The nanobody covers a surface of profilin formed mainly by the helices at the two ends of the target's chain, along with adjoining loops and a small piece of strand. Aromatic side chains are mixed with polar and charged ones across this patch.

Profilin sequence: MSAWDAYIQNMKTSGLHVCGIYGLEGSAWAQTPEIKASQQEIAAIVSGIHSQNFSNGVQIGGVRYTVIRYFSDTVTAKCRGAAKEEENYLVHAALAKTCIIIGGMCGPSERDTAKIVEDIRDYLVRSNF

Starting nanobody sequence: EVQLLESGGGEVQPGGSLRLSCAASGFTFSLAIMHWYRQAPGKQREWVSTIADPRHTRYASSVKGRFTISRDNAKNTLYLQMSSLRAEDTAVYYCAKSGLGLTRLSDDLYWGQGTLVTVKP

The interfaces described here are computer-generated, and every effect on binding is predicted from them, not measured. Residues are numbered sequentially along each chain, without an antibody numbering scheme. Each step makes a change to the running best, initially the starting nanobody, and is compared with it.

Step 1 is R58Y, in CDR2, and predicted binding is far weaker. The arginine lies against target T98 and F129 and hydrogen-bonds to the backbone of target N128. Tyrosine still touches T98 and F129, but bonds to T98 instead. The new bond seems a poor substitute for the link to N128, and R58 stays.

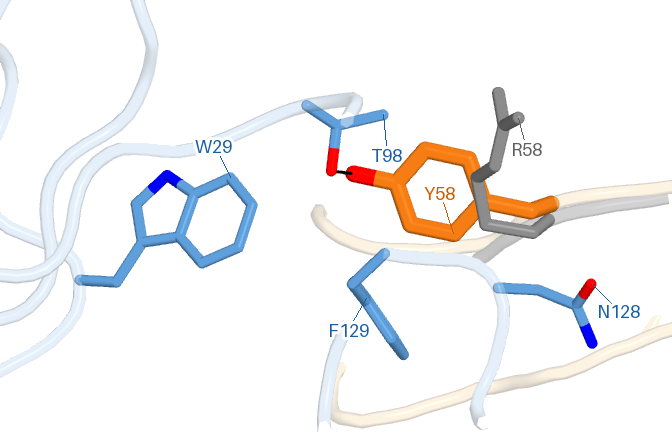
R58Y, with the old side chain in gray, the new one in orange, and target W29, T98, N128 and F129 in blue. The close-ups each come from a single predicted structure, whose polar contacts are dashed; the text follows the consensus of the predictions, so the two can differ.

Step 2, G99T in CDR3, leaves predicted affinity about the same. Both residues hydrogen-bond to target Y123 through their backbone, and the added side chain finds no contact of its own. The running best keeps glycine.

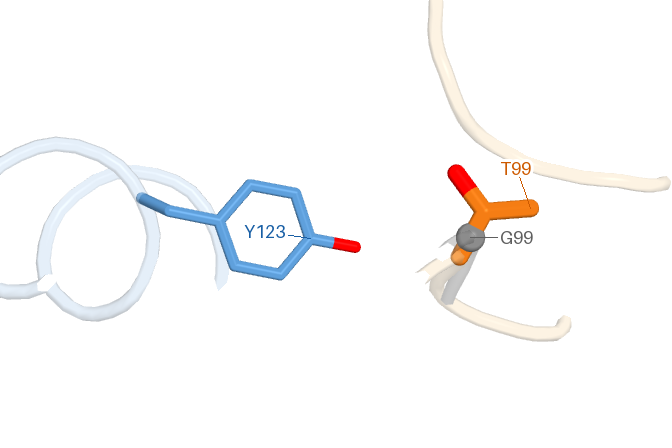
G99T beside target Y123.

In step 3, the CDR1 change S30T is predicted to boost binding. Serine only grazes target M1, S2 and A3, whereas threonine forms a backbone-to-backbone hydrogen bond with A3. Elsewhere, binder L102 gains contact with target Q9. Since the new bond belongs to the main chain, the branched side chain may help by favoring a suitable loop shape. T30 is carried forward.

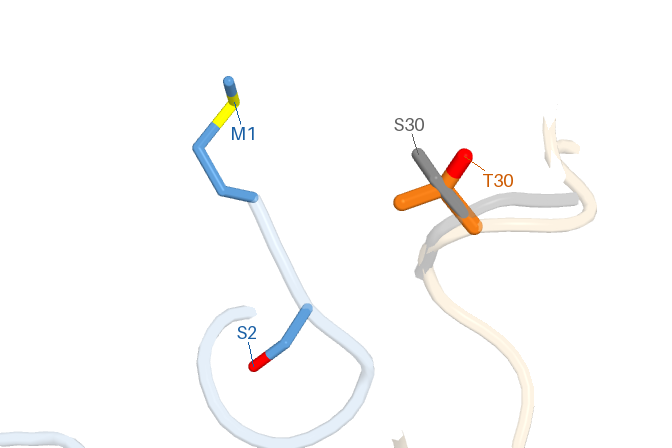
S30T with target M1 and S2.

Step 4 makes H56L in CDR2, and the predicted effect is strongly negative. Histidine nestles against target W4, W29 and F129 and hydrogen-bonds to the tryptophans. Leucine keeps only nonpolar contact with W4 and W29. Hydrogen bonds from binder T30, D53 and L100 to target A3, W4 and Y123, respectively, also disappear. This aromatic cluster apparently needs a partner that can hydrogen-bond as well as fill space, and H56 remains.

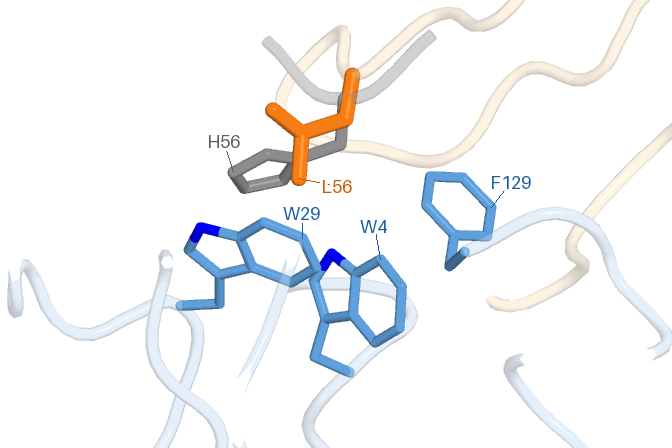
H56L among target W4, W29 and F129.

With R58M in step 5, predicted affinity is much lower. Methionine is long and flexible enough to lie along target T98, N128 and F129, but it cannot donate arginine's hydrogen bond to the N128 backbone. As with tyrosine, that missing bond is a likely cause, and the change is dropped.

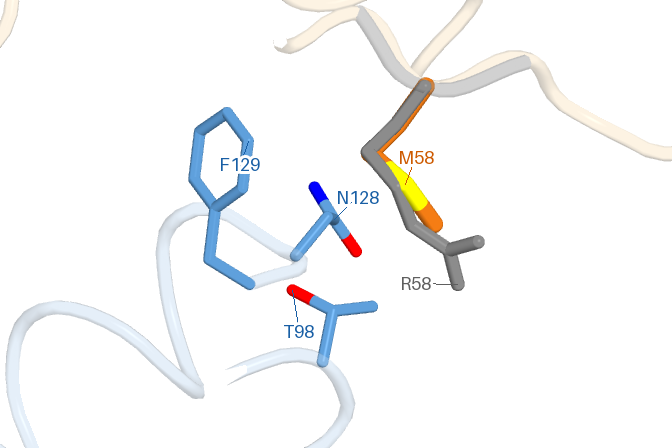
R58M alongside target T98, N128 and F129.

Step 6, H56Y, is predicted to diminish binding greatly. Tyrosine preserves contact with target W4, W29 and F129, yet makes none of histidine's hydrogen bonds. Binder T50 gains a bond to target N128, while binder T30 and D53 lose theirs to target A3 and W4. Together with the leucine result, this suggests that the placement of histidine's ring nitrogens matters more than aromatic bulk. Histidine is retained.

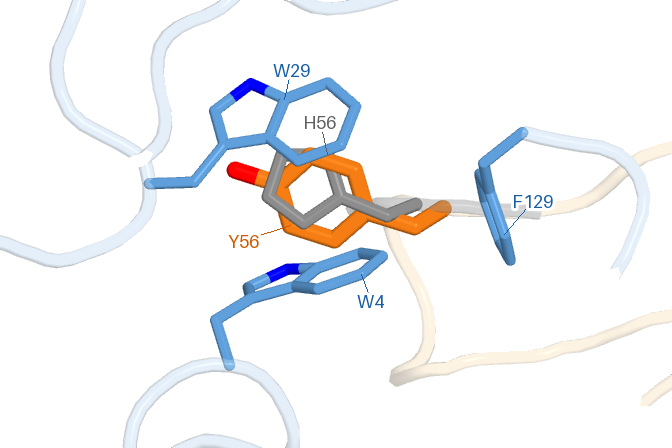
H56Y with target W4, W29 and F129.

For step 7, L100I in CDR3, the predicted effect is neutral. Isoleucine rests on target A6 and Y7 as leucine does, though it gives up the contact and backbone hydrogen bond with target Y123. Either hydrophobic shape seems adequate against the N-terminal helix, and L100 stays.

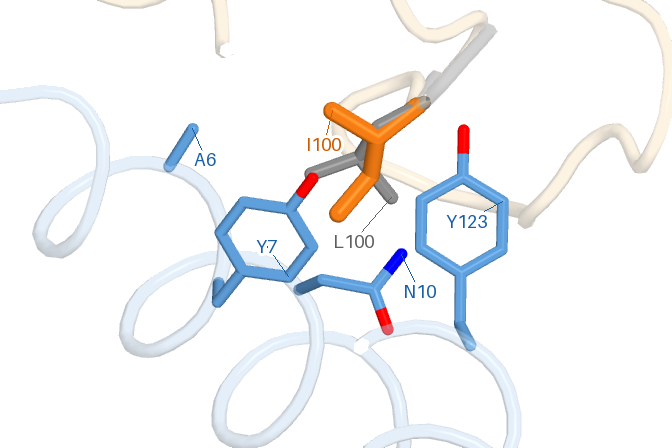
L100I near target A6, Y7, N10 and Y123.

Step 8 brings L102A, also in CDR3, and predicted binding is essentially unchanged. Leucine touches target Q9 and bonds through its backbone to target N10, while alanine merely brushes N10 and T13. The leucine's contacts appear to contribute little, but the running best is left as it is.

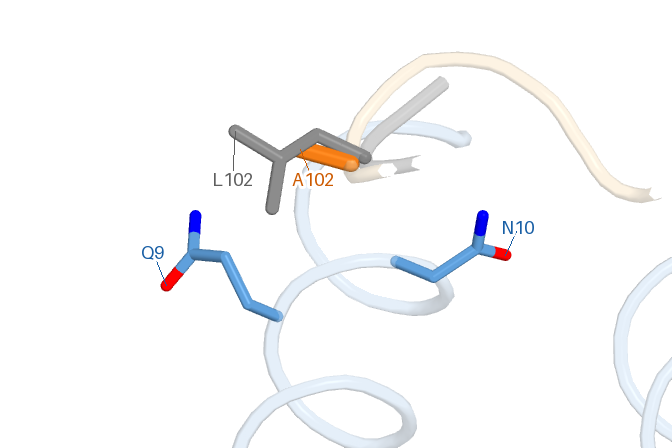
L102A next to target Q9 and N10.

Step 9 is A52P in CDR2, which makes predicted binding much weaker. Proline meets target W4 and F129 just as alanine does. The losses fall on other binder residues: I33 parts from both of these aromatics, and H56 from F129. The rigid, larger proline probably disturbs how its neighbors fit, and alanine is kept.

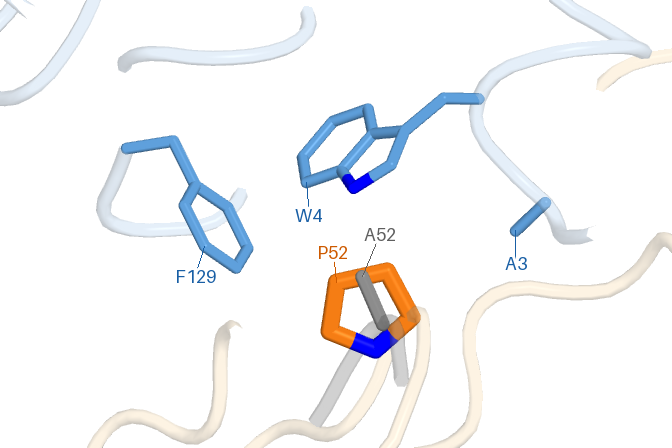
A52P with target A3, W4 and F129.

In step 10, I33M in CDR1 has a positive predicted effect. Methionine keeps isoleucine's contacts with target W4, Y7 and F129 and lets go of S127. Binder R58 settles against target N128, and the backbone of binder R104 bonds to target N10. Meanwhile binder H35 and A52 lose touch with target S127 and F129, respectively. The contacts give a mixed picture, but a flexible, unbranched chain may fit the aromatic rings better. M33 joins T30 in the running best.

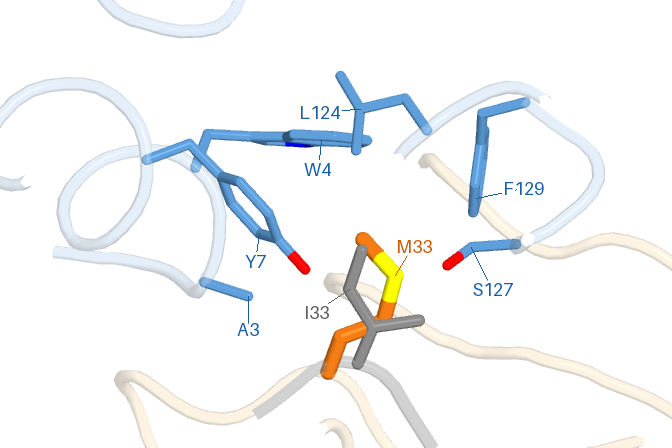
I33M amid target A3, W4, Y7, L124, S127 and F129.

Step 11 repeats R58Y, now with M33 present, and predicted affinity is lower. Of arginine's target partners T98, N128 and F129, tyrosine retains only F129. The binder picks up contacts with target S2, A3 and D5, but its W47, D53 and H56 lose their links to target N128, W4 and F129, respectively. Once again the bond to the N128 backbone is absent, and arginine stays.

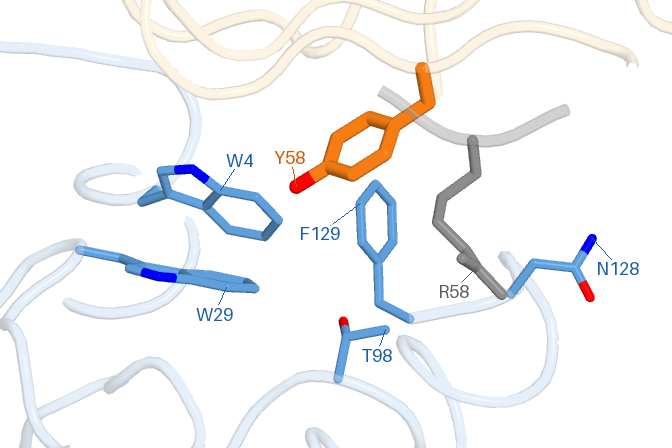
R58Y with target W4, W29, T98, N128 and F129.

Step 12, D53A in CDR2, makes little difference to predicted binding. Aspartate touches target S2 and hydrogen-bonds to target W4, both of which alanine scarcely reaches. Binder A52 may compensate, gaining a main-chain bond with target A3 and contact with target F129. The change is not carried forward.

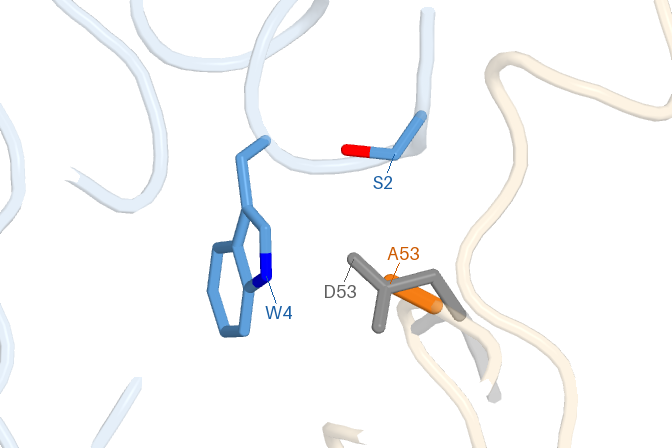
D53A beside target S2 and W4.

After G101T in CDR3, step 13, predicted affinity holds level. The backbone hydrogen bond to target N10 survives, and binder L100 gains contact with target Y123 without evident benefit. This position seems to work through its main chain, and glycine remains.

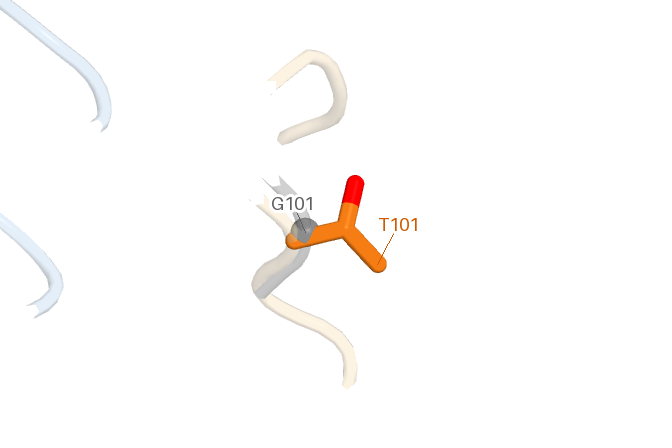
G101T, with no target residue close enough to be drawn.

Step 14 makes R104A in CDR3, with a neutral predicted effect. Arginine's link to target N10 is a backbone hydrogen bond, and alanine is left only skimming that residue. Neither the bond nor the positive charge appears important here. The running best keeps R104.

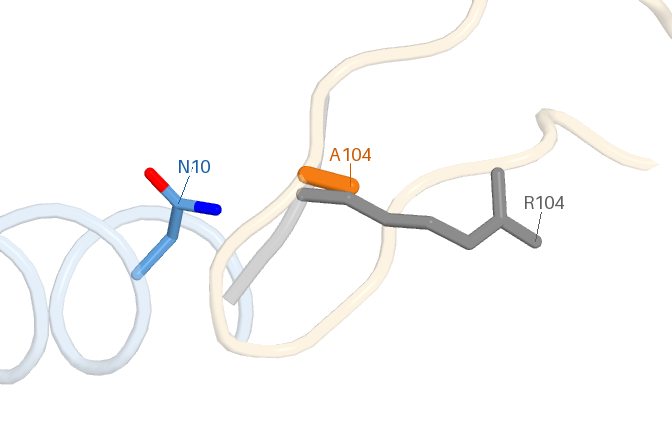
R104A near target N10.

In step 15, T30K leaves predicted binding about where it was. Lysine loses threonine's hydrogen bond to the backbone of target M1 but preserves the main-chain bond with target A3. That shared bond, which serine lacked, may be what counts, and it evidently does not require a branched side chain. T30 stays.

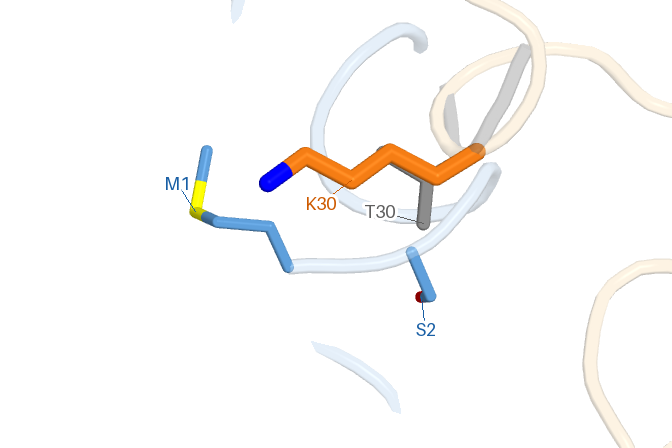
T30K with target M1 and S2.

Step 16, S98L in CDR3, is predicted to diminish binding. Serine hardly reaches target Y7, Y123 and S127. Leucine presses against Y123, and binder T103 gains contact with target T13, but binder L100 and R104 lose their hold on target N10. A bulky nonpolar group may shift the loop unfavorably, and the change is set aside.

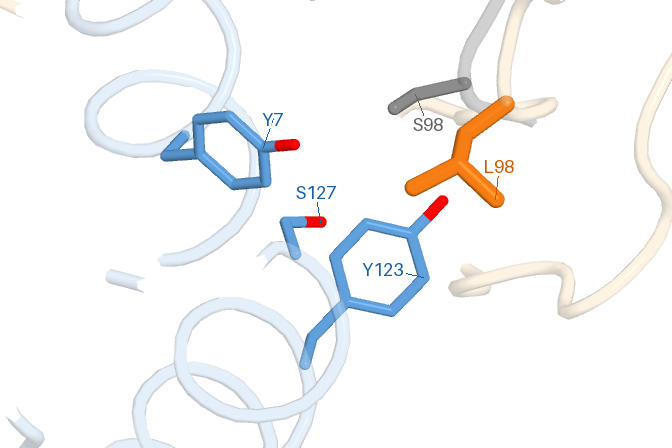
S98L among target Y7, Y123 and S127.

With S98D in step 17's neighborhood of the same loop yet untried, the change is S106F, and predicted affinity is about the same. Serine and phenylalanine both bond to target Y123 through the backbone, and the ring adds no contact. Binder R104 loses its backbone bond to target N10 at no apparent cost. S106 is retained.

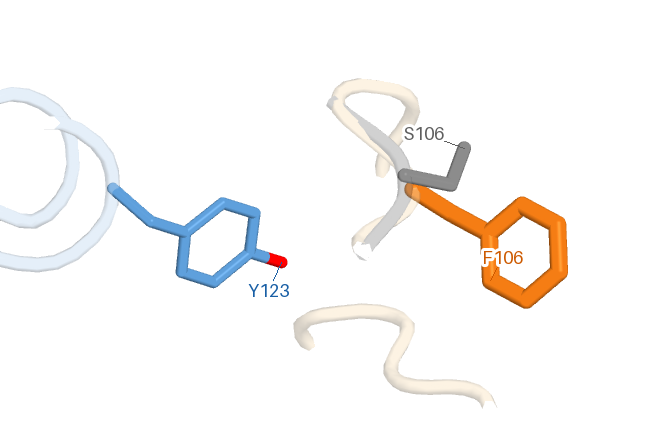
S106F beside target Y123.

Step 18 is S98D, and predicted binding is stronger. Where serine sat at the edge of contact, aspartate hydrogen-bonds to target Y7. Its carboxylate reaches farther and is a good acceptor for a tyrosine hydroxyl, which plausibly explains why it helps where the similarly sized leucine does not. D98 enters the running best.

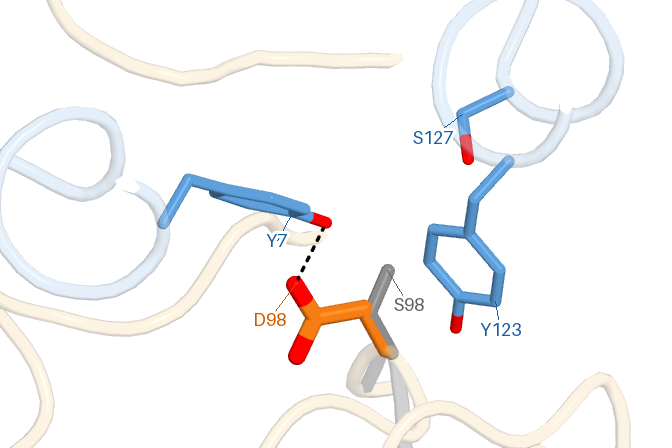
S98D among target Y7, Y123 and S127.

The best design overall is S30T+I33M+S98D. Its predicted binding is far stronger than that of the start, and its interface is modelled with confidence.

Final nanobody sequence: EVQLLESGGGEVQPGGSLRLSCAASGFTFTLAMMHWYRQAPGKQREWVSTIADPRHTRYASSVKGRFTISRDNAKNTLYLQMSSLRAEDTAVYYCAKDGLGLTRLSDDLYWGQGTLVTVKP

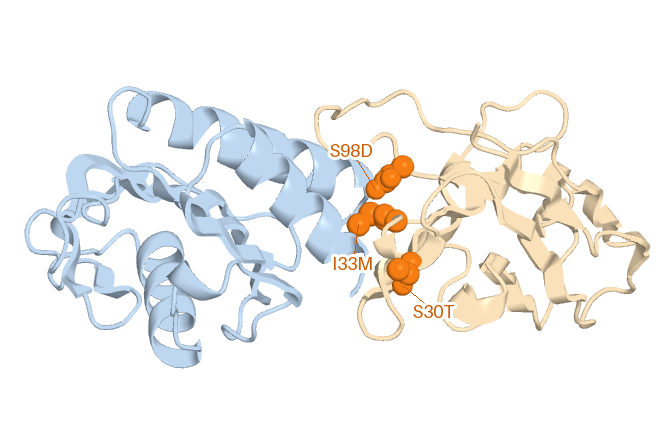
The whole final complex, with profilin in pale blue, the nanobody in pale orange, and side chains that differ from the start as orange spheres.

The predictions favor a binder that fits closely around profilin's aromatic residues and supplies well-placed hydrogen bonds. Around target W4, Y7, W29 and F129, that means a flexible methionine at binder position 33, a small alanine at 52 and histidine at 56. They also favor arginine at 58 to bond with the target N128 backbone, aspartate at 98 to reach target Y7, and threonine or lysine at 30, where the main chain pairs with target A3.

Along the helices, the modelled CDR3 sets a hydrophobic side chain at 100 against target A6 and Y7. Binder L105 rests on target D119, I120 and Y123, and binder D107 forms a salt bridge with target R126, though neither position is varied. Binder positions 53, 99, 101, 102, 104 and 106 tolerate the replacements tried without predicted gain. The changes to avoid, by these predictions, are proline at 52, leucine at 98, and hydrophobic or aromatic replacements at 56 and 58 that keep some contact but give up the original hydrogen bonds.